Designing a nanobody against an acyl carrier protein

The target is an acyl carrier protein from Streptomycetaceae: MTENTAVVDTAERARFVDAVRKGLSEVLNKDVSGADEGVRLFDELGLDSSSALELLITIEEILDVQFDAEDLEMTHFETVGSLADFVASEAGA

The binder starts as this nanobody: QLQLVESGGGLVQAGGSMRLSCAASRNTRRYIMGWHRQAPGKQRELVAKIFGGIIVYADSVKGRFTISRDNTKNTVYLQMNSLKVEDTAVYYCAADLFRTKEEYWGQGTQVTVSS

Predicted complex (target, then binder):
């Protein structure tokens, strides 16, 4: 293996976090580009199951990634950061 | 090409239960799987959809219907409890692929709820 598979570097991780913020802003129709990684998606930002599916589709478009239903759990939607970590793992970063 | 085949429909009395199945011809792990229904003279409407741990229900069926999937059998289920006459419809299985907007439908199965 010639690629780093253990830890996504800081710049690469920031790209995933920013994509989540961008997707959230589009789906929720409000600017959350400054949302802290610890911000809770459901309790604080008002995400629901329907908008969570829309968010995944939006993130797929932004990052050119594909999500797998077998990998996805609702716990991935706890915070901005936890979703970014899940997205990074799906992208193979 | 993805093929979807529904089964499990039929006649049931109000208050009863019924389980629908949707067998897919191949793996649906990247698809949003769902159930829609169409009553006579009405537009087709979403009943439920599932992708991983995310499940969405129409308000009219929340608490009564449960969607689930068994990826080992490429099958999606709709468990319908506390059935009402207004649940009478043809129920369709659907599969939507996120990125390509590909959409596949089954032929439908009739559910008739008698009073």
């Amino acid at each position: 293996m010639t690629e780093n598979t253990a830890v996504v570097d800081t710049a690469e991780r920031a790209r995933f976090v920013d994509a989540v913020r961008k997707g959230l802003s589009e789906v929720l129709n409000k600017d959350v580009s400054g949302a802290d990684e610890g911000v809770r998606l459901f309790d604080e930002l008002g995400l629901d199951s329907s908008s969570a599916l829309e968010l995944l589709i939006t993130i797929e478009e932004i990052l050119d990634v594909q999500f797998d239903a077998e990998d996805l759990e609702m716990t991935h939607f706890e915070t901005v950061g936890s979703l970014a970590d899940f997205v990074a793992s799906e992208a193979g970063a | 090409q993805l093929q979807l085949v529904e089964s499990g429909g039929g006649l049931v009395q109000a208050g009863g239960s019924m389980r629908l199945s949707c067998a897919a011809s191949r793996n649906t792990r990247r698809y949003i799987m769902g159930w829609h229904r169409q009553a006579p003279g009405k537009q087709r409407e979403l009943v439920a959809k599932i992708f991983g741990g995310i499940i969405v229900y129409a308000d009219s069926v929340k608490g009564r219907f449960t969607i689930s999937r068994d990826n080992t059998k490429n099958t999606v289920y709709l468990q319908m409890n506390s059935l009402k006459v207004e649940d009478t419809a043809v129920y369709y299985c659907a599969a939507d692929l996120f990125r390509t907007k590909e959409e596949y439908w089954g032929q439908g199965t009739q559910v008739t709820v008698s009073s």

The site on the target combines a hydrophobic patch (Leu53, Leu56, Ile57, Phe67, Leu72, Phe77) with acidic residues (Glu60, Asp64, Asp68, Glu70), spread over helices and a connecting loop. All three of the nanobody's binding loops, CDR1, CDR2 and CDR3, reach it. Numbering runs sequentially along each chain and follows no antibody scheme.

Every structure and every shift in binding described here is computed by a model, and none is measured. Each candidate makes changes to the incumbent, the best binder so far, and is judged against it.

1. Problem: In the binder's CDR2, Gly52 grazes target Ala69 and Leu72, while Ile54 nestles among target Ser49, Ala52, Leu53, Leu56, Leu72 and Phe77. What does Gly52Val/Ile54Gln do? Solution: It is predicted to diminish binding sharply, and no reliable complex emerges. Valine may crowd a tight spot, and polar glutamine may suit the hydrophobic patch poorly, but the two effects cannot be separated.

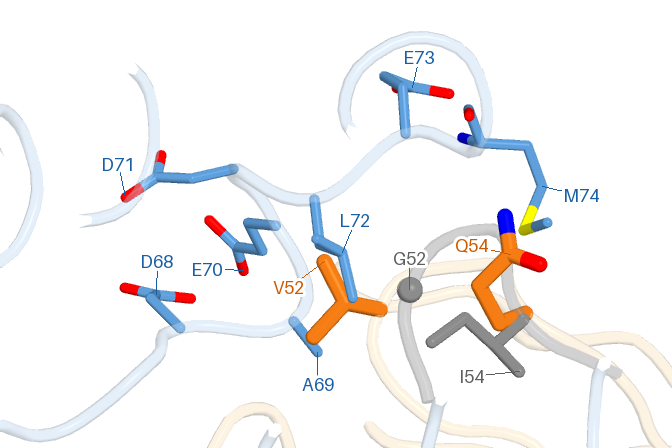
Gly52Val/Ile54Gln is laid onto the earlier pose beside target residues Asp68 through Met74, with old side chains in gray, new ones in orange and the target in blue. Here and below, any dashes link polar atoms that lie close in one sampled model; the text goes by what most predictions agree on, which may be fewer bonds.

2. Problem: Binder Arg29, in CDR1, forms salt bridges with target Asp68 and Glu70 and a backbone-to-backbone hydrogen bond with Ala69. How does Arg29Val fare? Solution: The predicted loss is large, and the binder's placement becomes uncertain. Lost charge need not be the cause: valine branches close to the backbone and may disturb that hydrogen bond.

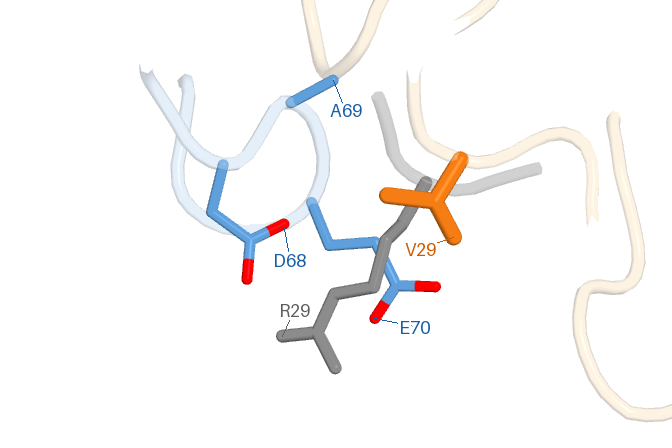
Arg29Val is shown with target Asp68, Ala69 and Glu70.

3. Problem: Binder Gly52 lies close to target Ala69 and Leu72, and Arg99, in CDR3, rests on target Glu60 and pairs with Asp64. What follows from Gly52Met/Arg99Tyr? Solution: Predicted affinity decreases steeply, leaving no dependable structure to inspect. Methionine may not fit where glycine sits, and tyrosine cannot form a salt bridge, though neither change is tested alone.

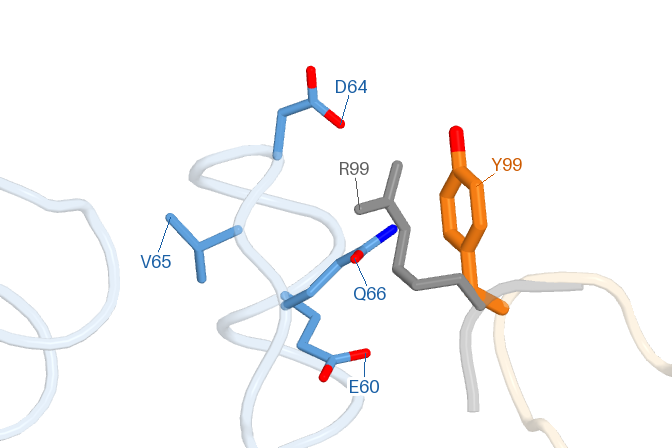
Arg99Tyr is laid onto the earlier pose near target Glu60, Asp64, Val65 and Gln66.

4. Problem: Binder Arg30, in CDR1, leans on target Gln66, and Ile54 sits in the hydrophobic patch. What is the effect of Arg30Trp/Ile54Leu? Solution: The pair brings a large predicted loss, with no convincing bound arrangement. Tryptophan's bulk or leucine's different branching could be responsible, but there are no contacts to decide between them.

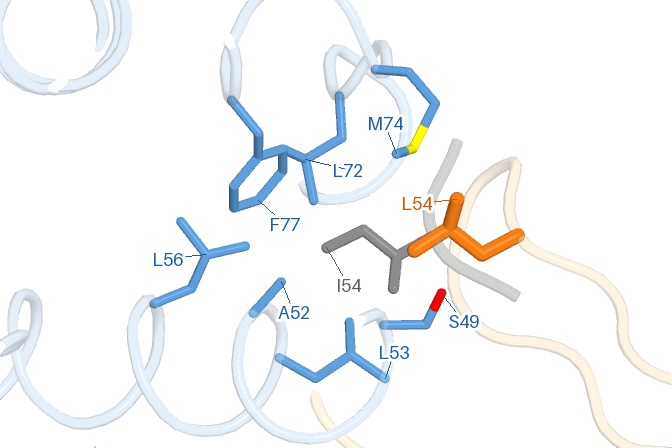
Ile54Leu is shown among target residues including Leu53, Leu56, Leu72 and Phe77.

5. Problem: Binder Phe51, in CDR2, touches target Leu53, Leu56, Phe67, Asp68, Ala69 and Leu72. What happens when Phe51Tyr adds a hydroxyl? Solution: The change is predicted to diminish binding greatly, and the complex cannot be modelled with confidence. A hydroxyl gives up its water when buried, which is probably costly in these largely nonpolar surroundings.

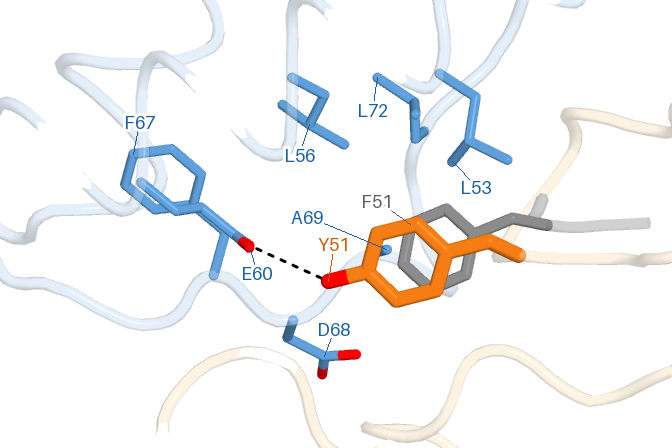
Phe51Tyr is shown with target residues including Leu53, Leu56, Glu60 and Phe67.

6. Problem: Binder Arg29 pairs with target Asp68 and Glu70, while Phe98, in CDR3, lies against target Ile57 and Glu60. How does Arg29Leu/Phe98Lys compare? Solution: Predicted affinity increases, and this candidate becomes the incumbent. Leu29 loses the salt bridges but still touches both acids and keeps the backbone bond to target Ala69. Lys98 finds no lasting partner, while binder Arg99 gains contact with target Glu61. Lysine's charge may suit the acidic surface, although the gain belongs to the pair.

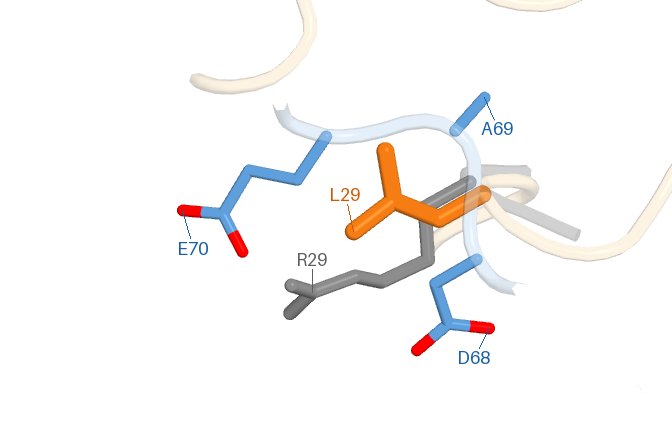
Arg29Leu is shown beside target Asp68, Ala69 and Glu70.

7. Problem: Binder Gly52 makes only glancing contact with target Ala69 and Leu72. What does Gly52Glu do on its own? Solution: A large predicted loss results, without a trustworthy pose. There is probably too little room for glutamate, and its charge may also be repelled by target Asp68 and Glu70.

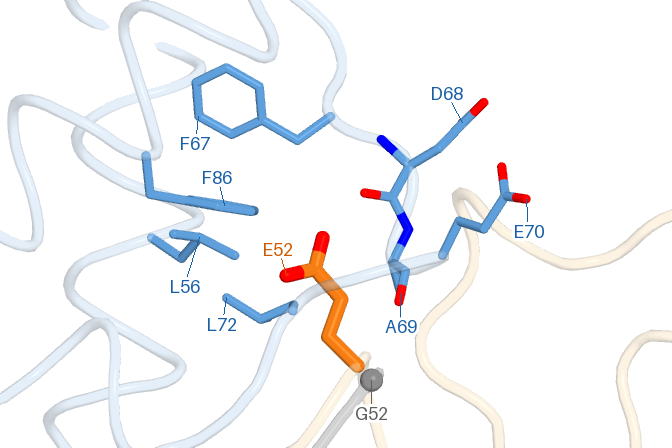
Gly52Glu is laid onto the earlier pose near target residues including Asp68, Ala69, Glu70 and Leu72.

8. Problem: Binder Leu29 rests against target Asp68 and Glu70, and Arg30 now only brushes target Gln66, Phe67 and Asp68. Where does Leu29Arg/Arg30His lead? Solution: It is predicted to boost binding, and both changes join Lys98 in the incumbent. Arg29 recovers the salt bridge to target Asp68, while His30 settles against target Gln66 and Asp68 and hydrogen-bonds to the Phe67 backbone. Binder framework residue Asn71 also regains contact with target Glu70. Together, the changes plausibly improve the fit along the target's loop.

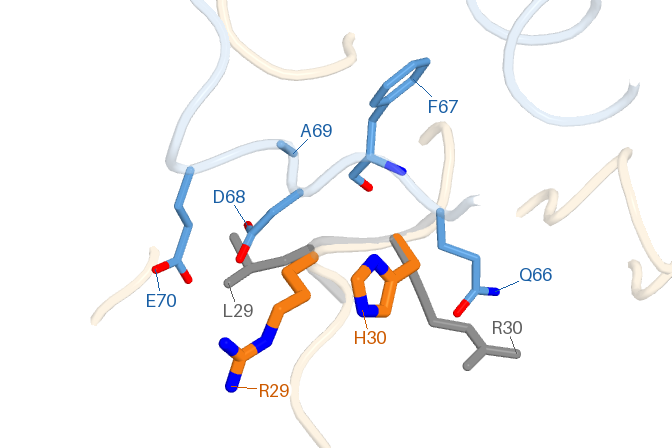
Leu29Arg/Arg30His is shown along target residues Gln66 through Glu70.

9. Problem: In CDR2, binder Gly53 shares a backbone hydrogen bond with target Leu72, and Ile55 scarcely reaches target Ser49. What comes of Gly53Asn/Ile55Pro? Solution: Predicted affinity decreases. The hydrogen bond disappears, both new residues only skim the target, and binder Ile54 loses touch with target Ala52, Leu53 and Leu56. Removing flexible glycine or adding rigid proline could reshape the loop and displace the residue between them.

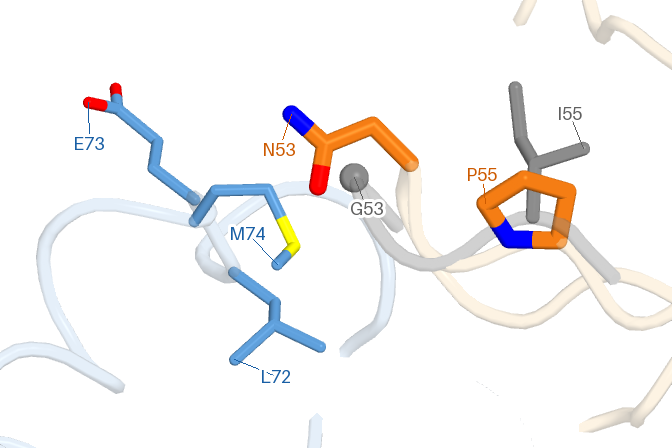
Gly53Asn/Ile55Pro is shown with target Leu72, Glu73 and Met74.

10. Problem: Binder Ile32, in CDR1, sits against target Leu53 and Ile57. How does Ile32Met affect binding? Solution: The result is a predicted loss. Met32 keeps only the Leu53 contact. Binder Val56 gains target Leu53, but Phe51 loses it, and binder Ile54 parts from target Leu56. The longer, more flexible side chain seems to unsettle the neighbouring packing.

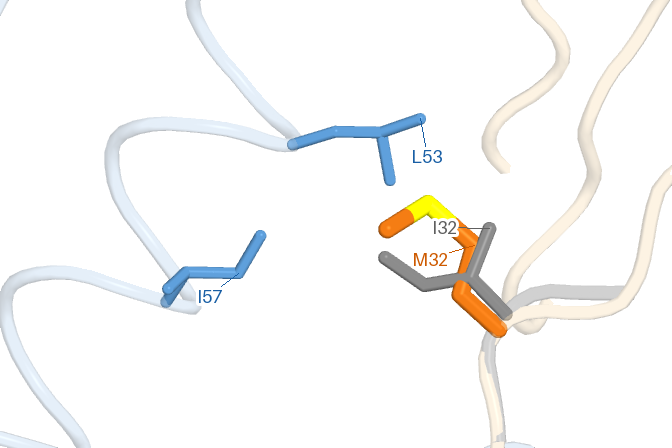
Ile32Met is shown with target Leu53 and Ile57.

11. Problem: Binder His30 touches target Gln66 and Asp68 and bonds to the Phe67 backbone, while Gly52 grazes target Ala69 and Leu72. What does His30Phe/Gly52Ala bring? Solution: The pair is predicted to diminish binding. Phe30 lies along the target loop without the hydrogen bond. Ala52 presses on target Ala69 and Leu72, but binder Gly53 and Ile54 lose their hold on Leu72, and binder Asn71 leaves target Glu70. Even a methyl group may push CDR2 away, though the missing histidine bond could matter too.

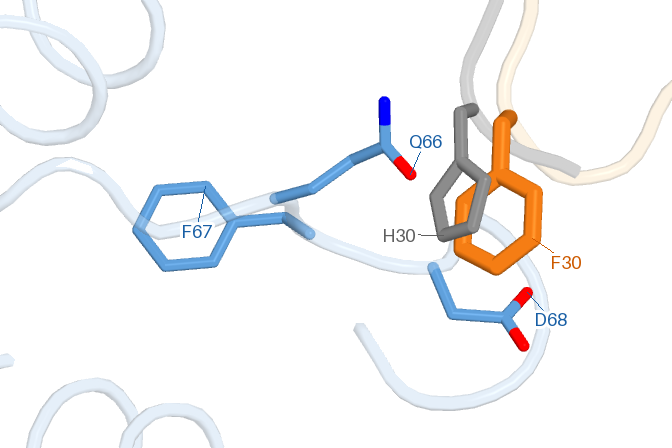
His30Phe is shown with target Gln66, Phe67 and Asp68.

12. Problem: Binder Leu97, in CDR3, makes marginal contact with target Gln66. What is the effect of Leu97Asn? Solution: This is a predicted gain, and Asn97 is carried forward. It hydrogen-bonds to target Gln66, and binder Arg99 adds a bond to the backbone of target Glu60. A small amide probably suits this polar edge better than a hydrocarbon with little to rest against.

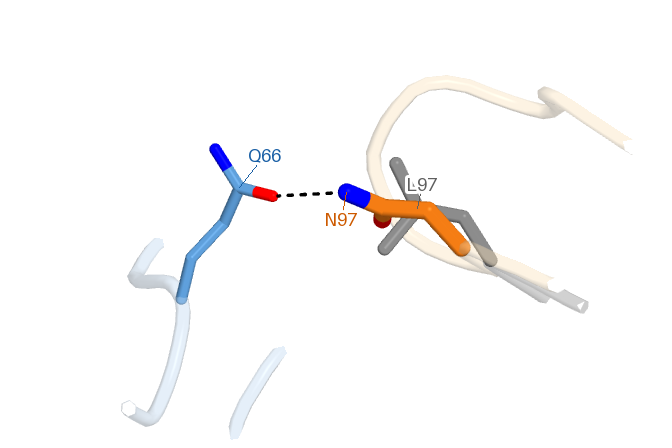
Leu97Asn is shown beside target Gln66.

13. Problem: Binder Ile54 spans the hydrophobic patch, now including target Met74, and Lys98 now touches target Ile57. How does Ile54Gly/Lys98Ile fare? Solution: Predicted affinity decreases drastically, and no bound position can be assigned with confidence. Glycine would leave a hollow over the patch, a likely cause, although the loss of lysine's charge may contribute.

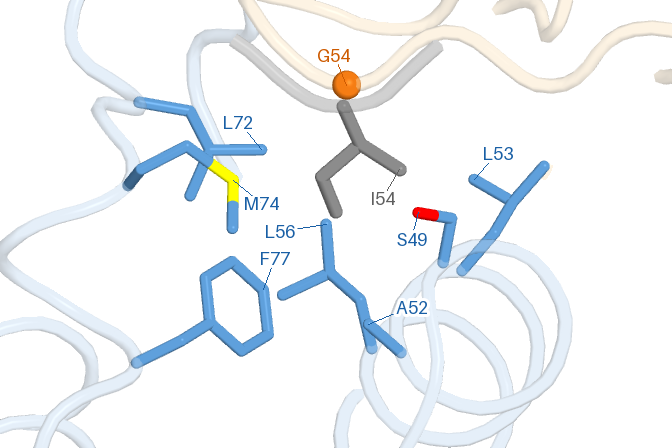
Ile54Gly is shown among target residues including Leu53, Leu56, Met74 and Phe77.

14. Problem: Binder His30 bonds to the backbone of target Phe67, while Arg99 bonds to that of target Glu60 and forms salt bridges with Glu61 and Asp64. What does His30Lys/Arg99Lys do? Solution: A predicted loss follows. Lys30 hardly engages the loop. Lys99 keeps the bridge to target Asp64 and touches Val65 and Gln66, but lets go of Glu60 and Glu61. Binder Arg29 gains a bridge to target Glu70, apparently too little to offset the lost bonds.

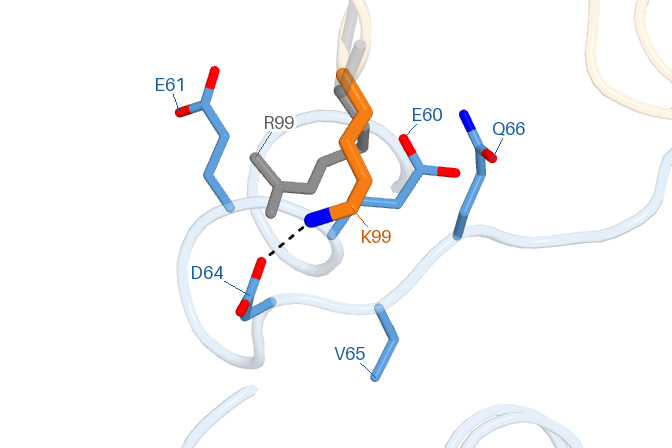
Arg99Lys is shown with target Glu60, Glu61, Asp64, Val65 and Gln66.

15. Problem: Binder Ile54 contacts target Ser49, Ala52, Leu53, Leu56, Leu72, Met74 and Phe77. What happens when Ile54Val shortens it by one carbon? Solution: Predicted affinity is essentially unchanged, and the incumbent stays. Val54 retains target Ser49, Leu53, Met74 and Phe77. Valine shares isoleucine's branching and nonpolar character, which may preserve the packing that matters most.

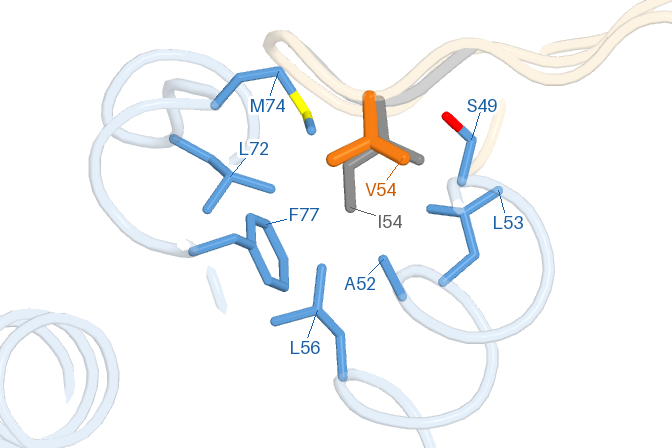
Ile54Val is shown among target residues including Ser49, Leu53, Met74 and Phe77.

16. Problem: Binder Phe51 now rests among target Leu53, Leu56, Phe67, Ala69 and Leu72. How does Phe51Tyr behave in this incumbent? Solution: It is predicted to diminish binding, though less severely than before. Tyr51 keeps most of the packing and hydrogen-bonds to target Glu60 and the Phe67 backbone. Those bonds presumably fail to repay the cost of burying the hydroxyl.

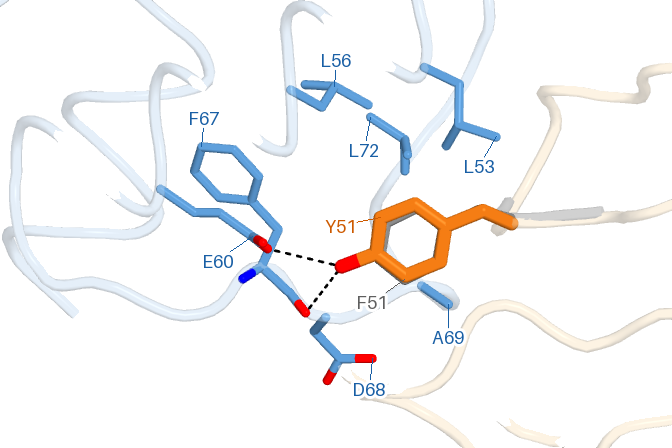
Phe51Tyr is shown with target residues including Leu56, Glu60, Phe67 and Leu72.

17. Problem: Binder Arg99 touches target Glu60 and Gln66, bonds to the Glu60 backbone and pairs with Glu61 and Asp64. What follows from Arg99Ser? Solution: Predicted binding holds about level, so the incumbent keeps Arg99. Ser99 simply hydrogen-bonds to target Glu60. The contacts alone do not explain the tie, but exposed salt bridges may add little because water competes for the charges.

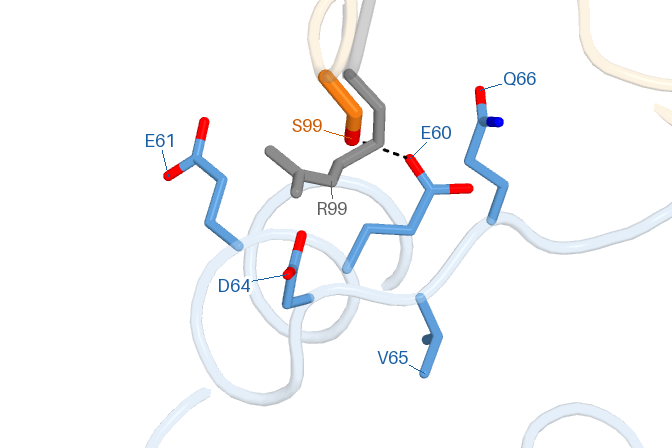
Arg99Ser is shown with target Glu60, Glu61, Asp64, Val65 and Gln66.

The best design overall is candidate 12, which differs from the start by Arg30His/Leu97Asn/Phe98Lys. It has a confidently modelled interface and a large predicted gain over the starting nanobody.

Its sequence is: QLQLVESGGGLVQAGGSMRLSCAASRNTRHYIMGWHRQAPGKQRELVAKIFGGIIVYADSVKGRFTISRDNTKNTVYLQMNSLKVEDTAVYYCAADNKRTKEEYWGQGTQVTVSS

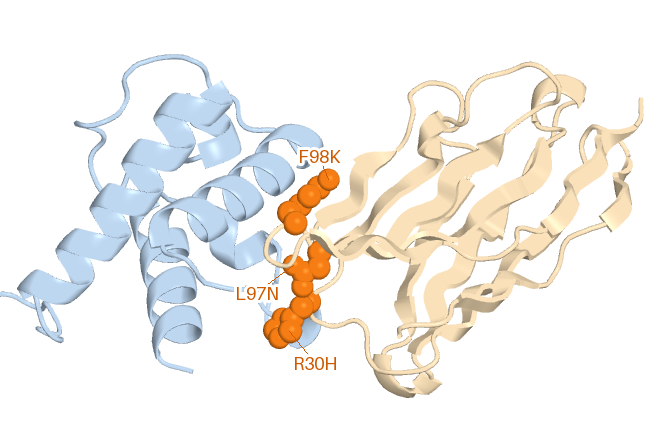
The final complex shows the target in pale blue and the binder in pale orange, with the side chains of Arg30His/Leu97Asn/Phe98Lys as orange spheres.

Against this target, the predictions favor a closely fitted hydrophobic centre with polar partners around it. The centre is carried by binder Phe51 and Ile54, supported by Ile32. Phenylalanine is preferred to tyrosine at 51 and isoleucine to methionine at 32, while isoleucine and valine serve about equally at 54. Glycine is favored at binder positions 52 and 53, probably because it lets CDR2 approach the backbone of target Leu72. Every candidate replacing either shows a predicted loss, although only Gly52Glu is tested alone.

Around that centre, the predictions favor binder His30 bonding to the backbone of target Phe67, and binder Asn97 bonding to target Gln66. Binder Arg29, Lys98 and Arg99 complement the acidic surface, but individual salt bridges appear negotiable: serine matches arginine at 99, and leucine at 29, which keeps the backbone bond to target Ala69, is accepted alongside Lys98. The changes to avoid are valine at 29, a hydroxyl at 51, added bulk at 52, and combinations that distort CDR2 or strip position 54 of its branched hydrophobic side chain.